Client: The target is an antibiotic biosynthesis monooxygenase from Actinomycetes: MIFIAVRFTVRSTERDNWLPAVEDFTVATRREPGNVFFDWSSSVENPDQFVLLEAFASAEAGAAHVQSEHFAAAMDRMADLVAETPEIINVEVPGEGWSRMAELQPRTS

The starting nanobody is: QLQLVESGGGLVQAGGSMRLSCAASRNVRYIEIGWHRQAPGKQRELVAKILLDRPEYADSVKGRFTISRDNTKNTVYLQMNSLKVEDTAVYYCAAHVLLIGLTYWGQGTQVTVSS

Modelled complex:
């Protein structure tokens, strides 16, 4: 599995436009057979900053994502919204997705 | 699956020119494409790479080699001018998918520069 974290800094004037602008990209990516997850989060400390956590089952799945029409459309659209080139960390990890952090259990009563 | 096919290699006289082609089986618009070379007994080294319209060159080839991209043909070219015997190597096309940190390699094409 290839795990990827991407940190986007969006222009302050465009921050409210970000999540609507990436909705089609998100839906299309989640429909790829090799996408394991594709999850957006907003930064608590910086309202202009969004983090994408994504994973692909294989190298071929990741390459297919980058070659897709929805990736090209997303890059073209995001270029008008970001304040700078996004930052990434990528790593190949064992496993097939999220595992449970069993040390933390919700209270039942 | 992304496949890379090199062509254009062969024998050339020192001072001459040659153009290598790297044809990709799929869209490479957002993929970093590069040329590497390996001379006998040496390690494979980067020659030139291009992402979008931004080329970068090894110091040993600056001013002599030009990398360019034709996105309508999914093809990247290496124009090699003022060739030297030291440029003799197998030249490999490489596709570096930056988002996932992985590289795909072609099979290579021989370039031989004779004096």
């Amino acid at each position: 599995m290839i795990f990827i974290a991407v940190r986007f800094t969006v222009r302050s004037t465009e921050r409210d436009n970000w999540l609507p602008a990436v909705e089609d990209f998100t839906v299309a990516t989640r429909r790829e057979p090799g996408n394991v997850f594709f999850d957006w989060s907003s930064s608590v400390e910086n309202p202009d900053q969004f983090v994408l956590l994504e994973a692909f089952a294989s190298a071929e799945a990741g390459a297919a994502h980058v070659q897709s029409e929805h990736f090209a459309a997303a890059m073209d659209r995001m270029a008008d919204l970001v304040a700078e080139t996004p930052e990434i960390i990528n790593v190949e990890v064992p496993g097939e997705g999220w595992s449970r952090m069993a040390e933390l259990q919700p209270r039942t009563s | 699956q992304l496949q890379l096919v090199e062509s254009g290699g062969g024998l050339v006289q020192a001072g001459g020119s040659m153009r290598l082609s790297c044809a990709a089986s799929r869209n490479v618009r957002y993929i970093e494409i590069g040329w590497h070379r390996q001379a006998p007994g040496k390690q494979r080294e980067l020659v030139a790479k291009i992402l979008l319209d931004r080329p970068e060159y090894a110091d040993s080839v600056k001013g002599r080699f030009t990398i360019s991209r034709d996105n309508t043909k999914n093809t990247v070219y290496l124009q090699m001018n003022s060739l030297k015997v030291e440029d003799t190597a197998v030249y490999y096309c490489a596709a570096h998918v930056l988002l996932i940190g992985l590289t795909y390699w072609g099979q290579g094409t021989q370039v031989t520069v004779s004096s």

Consultant: All structures here, and all verdicts on whether a substitution helps or harms binding, are computed rather than measured.

Client: Numbering sequentially along each chain, what does p.Ile100Asn in the binder's CDR3 do?

Consultant: It scores far below the start. Ile100 rests against target Ile2, Ala59 and Gly62, whereas the variant cannot be placed reliably. A polar amide probably suits this nonpolar patch poorly.

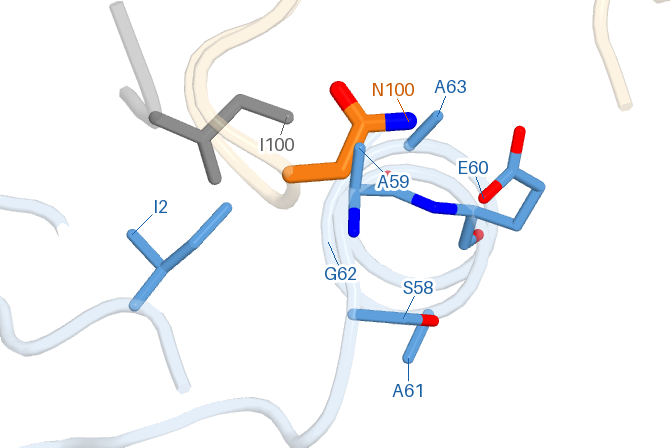
Here p.Ile100Asn is laid onto the starting pose near target Ile2, Ala59 and Gly62, with the old side chain gray, the new orange and target residues blue. In every panel, a dashed line is a polar contact in that particular model; the description keeps to bonds found in a majority of the models.

Client: What about p.Arg26Tyr with p.Tyr30Ser, in CDR1?

Consultant: The pair also lands far below the start. Arg26 lies against target Gln67, and Tyr30 against target Phe71, Ala72 and Met75. The variant has no dependable pose, perhaps because serine cannot cover that hydrophobic surface, though either substitution could be responsible.

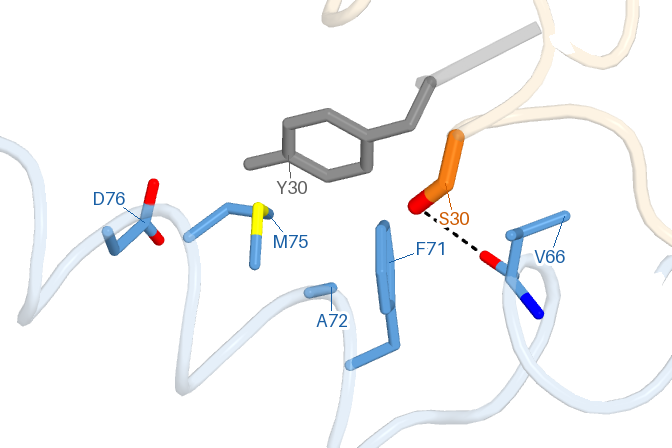
The p.Tyr30Ser site is shown with target Phe71, Ala72 and Met75.

Client: And p.Gly101His with p.Tyr104Pro, in CDR3?

Consultant: Far below the start again. Gly101 grazes target Asn90, and Tyr104 hydrogen-bonds to the backbone of target Ala59, but the variant's placement is uncertain. Losing a flexible glycine or adding a rigid proline might distort the loop.

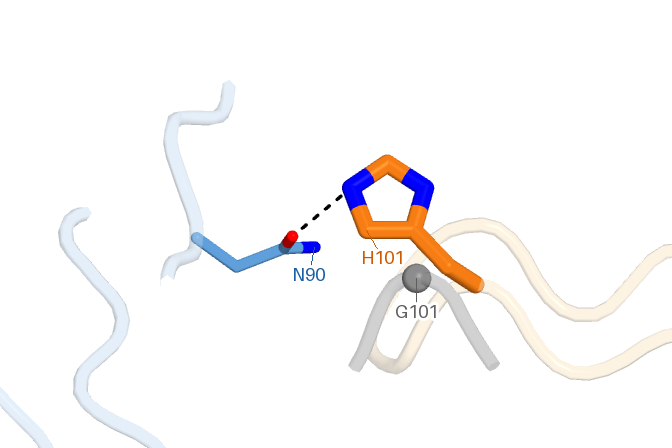
Target Asn90 appears beside p.Gly101His.

Client: How does p.Ile31Pro fare in CDR1?

Consultant: It scores below the start. Ile31 leans on target Gln67, while proline makes no lasting contact. Binder Asn27 gains a hydrogen bond to that glutamine's backbone, apparently too little to compensate.

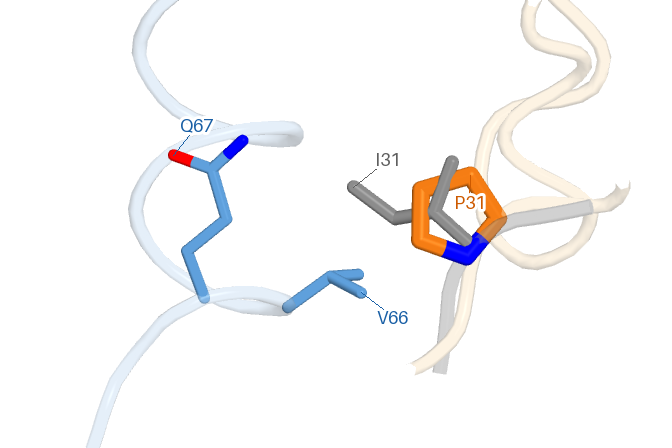
Target Val66 and Gln67 are drawn with p.Ile31Pro.

Client: What happens with p.Ile100Val?

Consultant: This step scores above the start and becomes the running best. Valine keeps the contacts with target Ile2, Ala59 and Gly62, and binder Leu102 now reaches target Glu60. Still branched and nonpolar but one carbon smaller, valine may let the loop settle more comfortably.

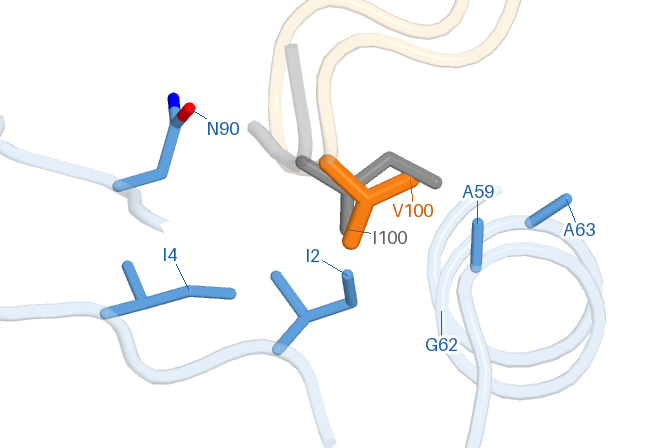
This view shows p.Ile100Val among target Ile2, Ala59 and Gly62.

Client: Then p.Tyr30Val with p.Val100His?

Consultant: That falls far below the running best, with no trustworthy pose. It replaces both Tyr30, which here also hydrogen-bonds to target Asp76, and the compact Val100. A missing ring at one site or a bulky, polar one at the other could explain it.

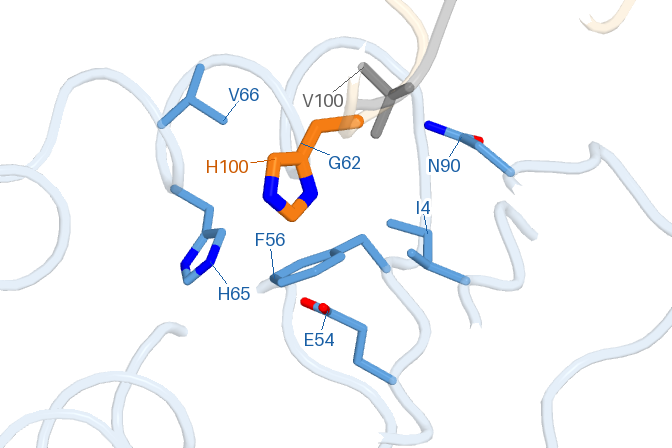
The p.Val100His site is drawn with target Ile4, Phe56, Gly62 and His65.

Client: What of p.Tyr104Val?

Consultant: It scores level with the running best and is not kept. Tyr104 now lies against target Ala63. Valine loses that contact, and binder Leu102 leaves target Glu60, so both contacts look dispensable.

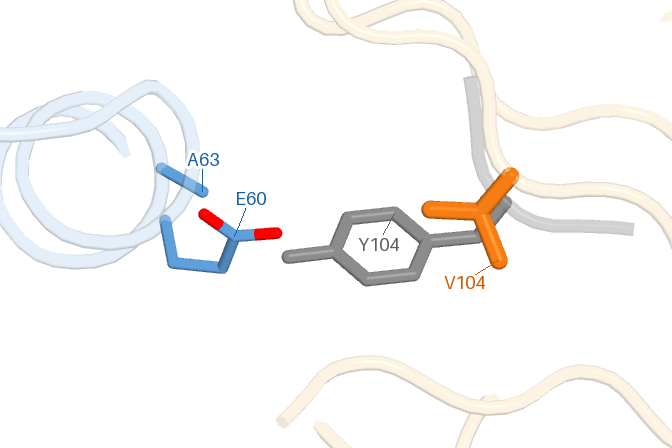
Target Glu60 and Ala63 accompany p.Tyr104Val.

Client: And p.Val97Tyr with p.Tyr104Lys, both in CDR3?

Consultant: Roughly level again, so neither carries forward. Tyr97 keeps valine's contacts with target Ala63 and Val66, adding packing and a hydrogen bond to target Gln67. Lys104 finds no stable partner, and binder Leu102 loses target Glu60. Gains and losses may cancel, or may all be small.

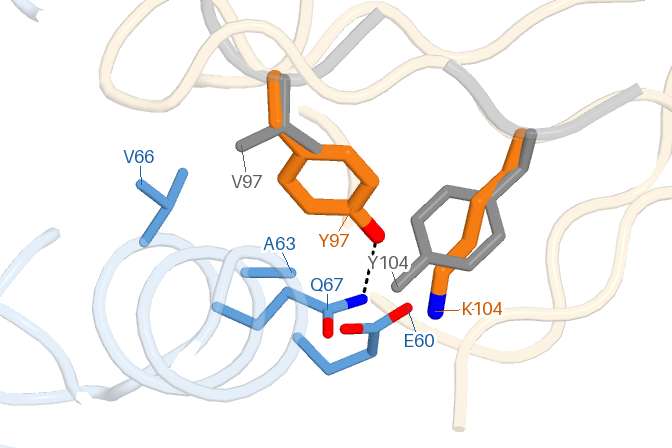
Both p.Val97Tyr and p.Tyr104Lys appear with target Glu60, Ala63, Val66 and Gln67.

Client: How about p.Tyr30Arg?

Consultant: It comes in below the running best. Arginine still touches target Phe71 and Met75 and replaces the hydrogen bond to target Asp76 with a salt bridge, but loses target Ala72. A flat ring seems to suit this patch better than a flexible, charged chain.

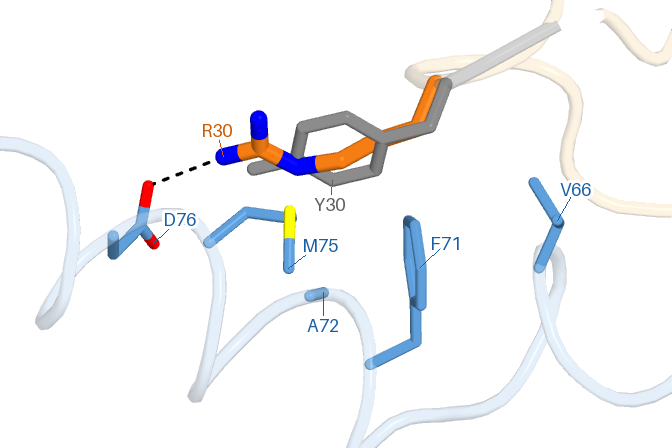
Target Phe71, Ala72, Met75 and Asp76 are shown around p.Tyr30Arg.

Client: What about p.Tyr30Phe with p.Val97Ala?

Consultant: Together they score below the running best. Phenylalanine preserves the ring's packing but has no hydroxyl for target Asp76, while alanine keeps target Ala63 but no longer reaches target Val66. Either loss might matter.

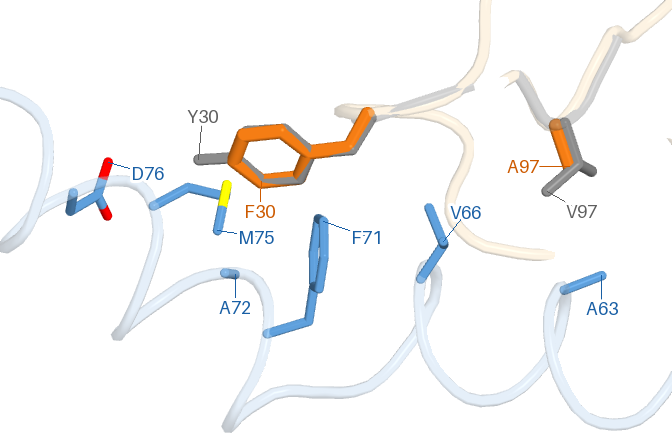
Here p.Tyr30Phe and p.Val97Ala appear with target Ala63, Val66, Phe71 and Asp76.

Client: And p.Asn27Asp in CDR1 with p.Gly101Asn in CDR3?

Consultant: The pair scores above the running best, and both carry forward. Asn27 only brushes target Gln67, whereas Asp27 sits near the like charge of target Glu69, which gains a salt bridge with binder Arg29. Asn101, like glycine, hardly meets target Asn90. This step alone cannot apportion the credit.

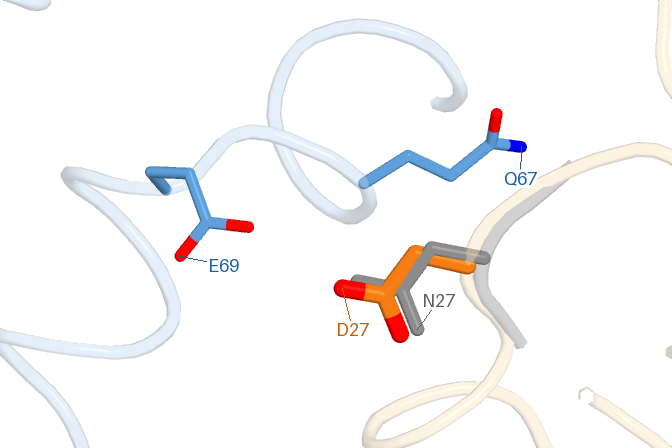
The p.Asn27Asp site is shown with target Gln67 and Glu69.

Client: What does p.Tyr30Ile with p.Val100Leu give?

Consultant: A score far below the running best, and no reliable placement. Both sites stay hydrophobic, so shape may matter: isoleucine lacks the ring that meets target Phe71, and leucine branches differently from the valine beside target Gly62. Their effects cannot be separated.

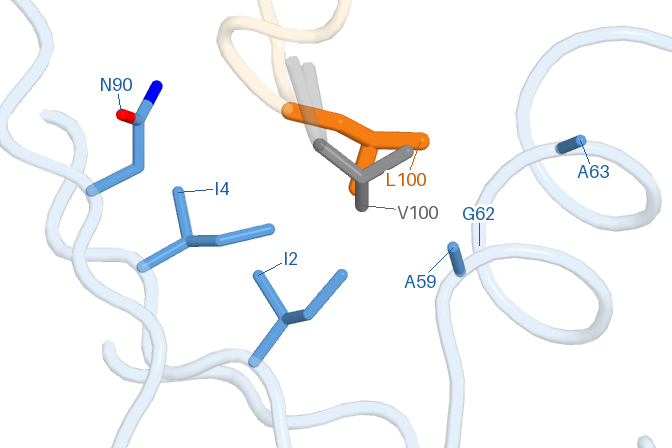
Target Ile2, Ala59 and Gly62 are drawn around p.Val100Leu.

Client: Suppose position 27 reverts, with p.Asp27Asn?

Consultant: It scores on a par with the running best, which keeps Asp27. The like-charge pairing with target Glu69 disappears, as does binder Arg29's salt bridge. This suggests Asn101 accounts for the earlier gain, though its contacts do not show why.

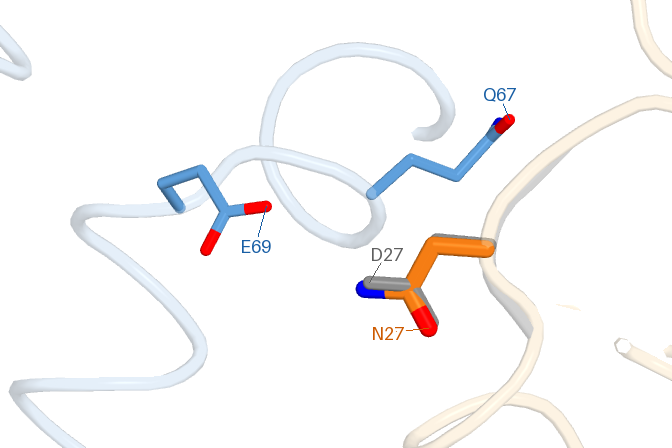
Target Gln67 and Glu69 appear beside p.Asp27Asn.

Client: And the CDR1 charge reversal p.Arg29Glu?

Consultant: The score is about unchanged, and Arg29 stays. Glutamate gives up the salt bridge to target Glu69 and merely skims target Ala72, while binder Asp27 is no longer close to target Glu69. The bridge may be worth little, or reduced repulsion may offset its loss.

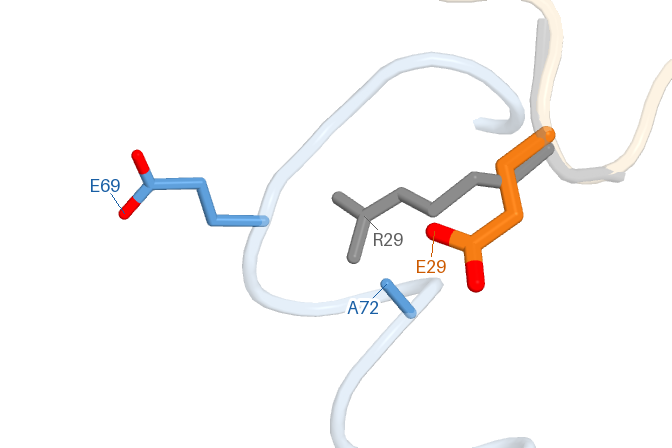
This view shows p.Arg29Glu with target Glu69 and Ala72.

Client: How does p.Leu98Ala do in CDR3?

Consultant: It drops far below the running best. The backbone hydrogen bond to target Asn90 survives, and only binder Leu102's seemingly dispensable contact with target Glu60 goes. The contacts do not explain the drop; leucine may support the loop's shape.

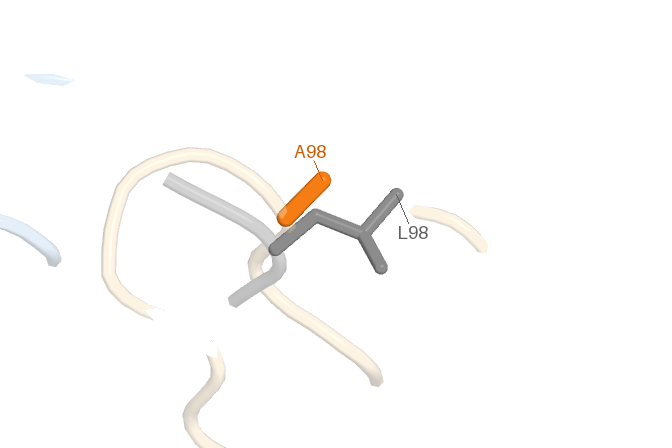
The p.Leu98Ala site has no target residue close enough to be drawn.

Client: And its neighbor, p.Leu99Asn?

Consultant: That too scores far below the running best. Leu99 nestles against target Ile4 and Val66, and its backbone hydrogen-bonds to target Asn90. Asparagine makes only glancing contacts, and both binder residues 98 and 99 lose their backbone bonds. Hydrophobic packing probably holds this segment in register.

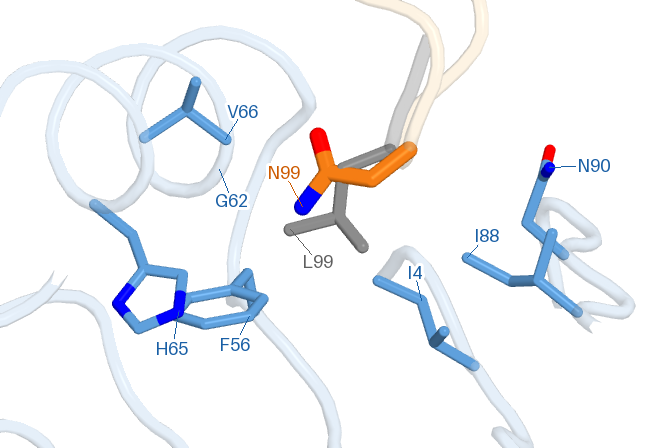
Target Ile4, Val66 and Asn90 are among the residues around p.Leu99Asn.

Client: What about p.Arg26Ser?

Consultant: It scores above the running best and is kept. Arginine's packing against target Gln67 gives way to a hydrogen bond from serine, and binder Asp27 no longer sits near target Glu69. A small polar residue may let CDR1 fit this edge better.

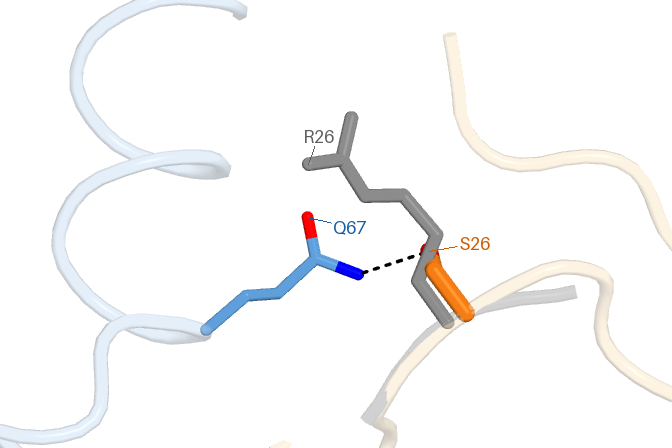
Target Gln67 is drawn beside p.Arg26Ser.

Client: Which design ranks highest overall?

Consultant: The one carrying p.Arg26Ser, p.Asn27Asp, p.Ile100Val and p.Gly101Asn, which scores far above the start and has a confidently predicted interface: QLQLVESGGGLVQAGGSMRLSCAASSDVRYIEIGWHRQAPGKQRELVAKILLDRPEYADSVKGRFTISRDNTKNTVYLQMNSLKVEDTAVYYCAAHVLLVNLTYWGQGTQVTVSS

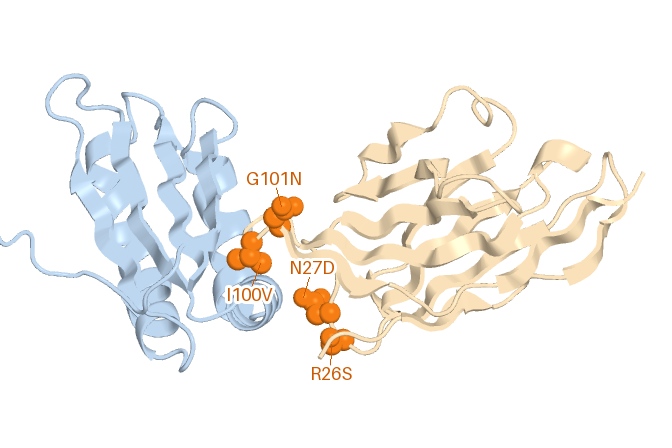
The whole final complex shows the target pale blue, the binder pale orange and side chains that differ from the start as orange spheres.

Client: So what does this target want from a binder?

Consultant: The predictions favor a hydrophobic CDR3, with Leu99 against target Ile4 and Val66, a compact Val100 against target Ile2, Ala59 and Gly62, and Leu98 joining Leu99 in backbone bonds to target Asn90. Binder position 97 may need enough bulk to reach target Val66, and asparagine appears preferable to glycine at 101.

In CDR1, they favor Tyr30 over target Phe71, Ala72 and Met75, with Ile31 and a small, hydrogen-bonding Ser26 at target Gln67. The binder's charges at 27 and 29 and its ring at 104 seem negotiable.

They disfavor asparagine at binder positions 99 and 100, alanine at 98, arginine at 30 and proline at 31. Every other replacement of Tyr30 also scores lower, as do histidine and leucine at 100, but each comes with a second substitution, so those warnings are less certain.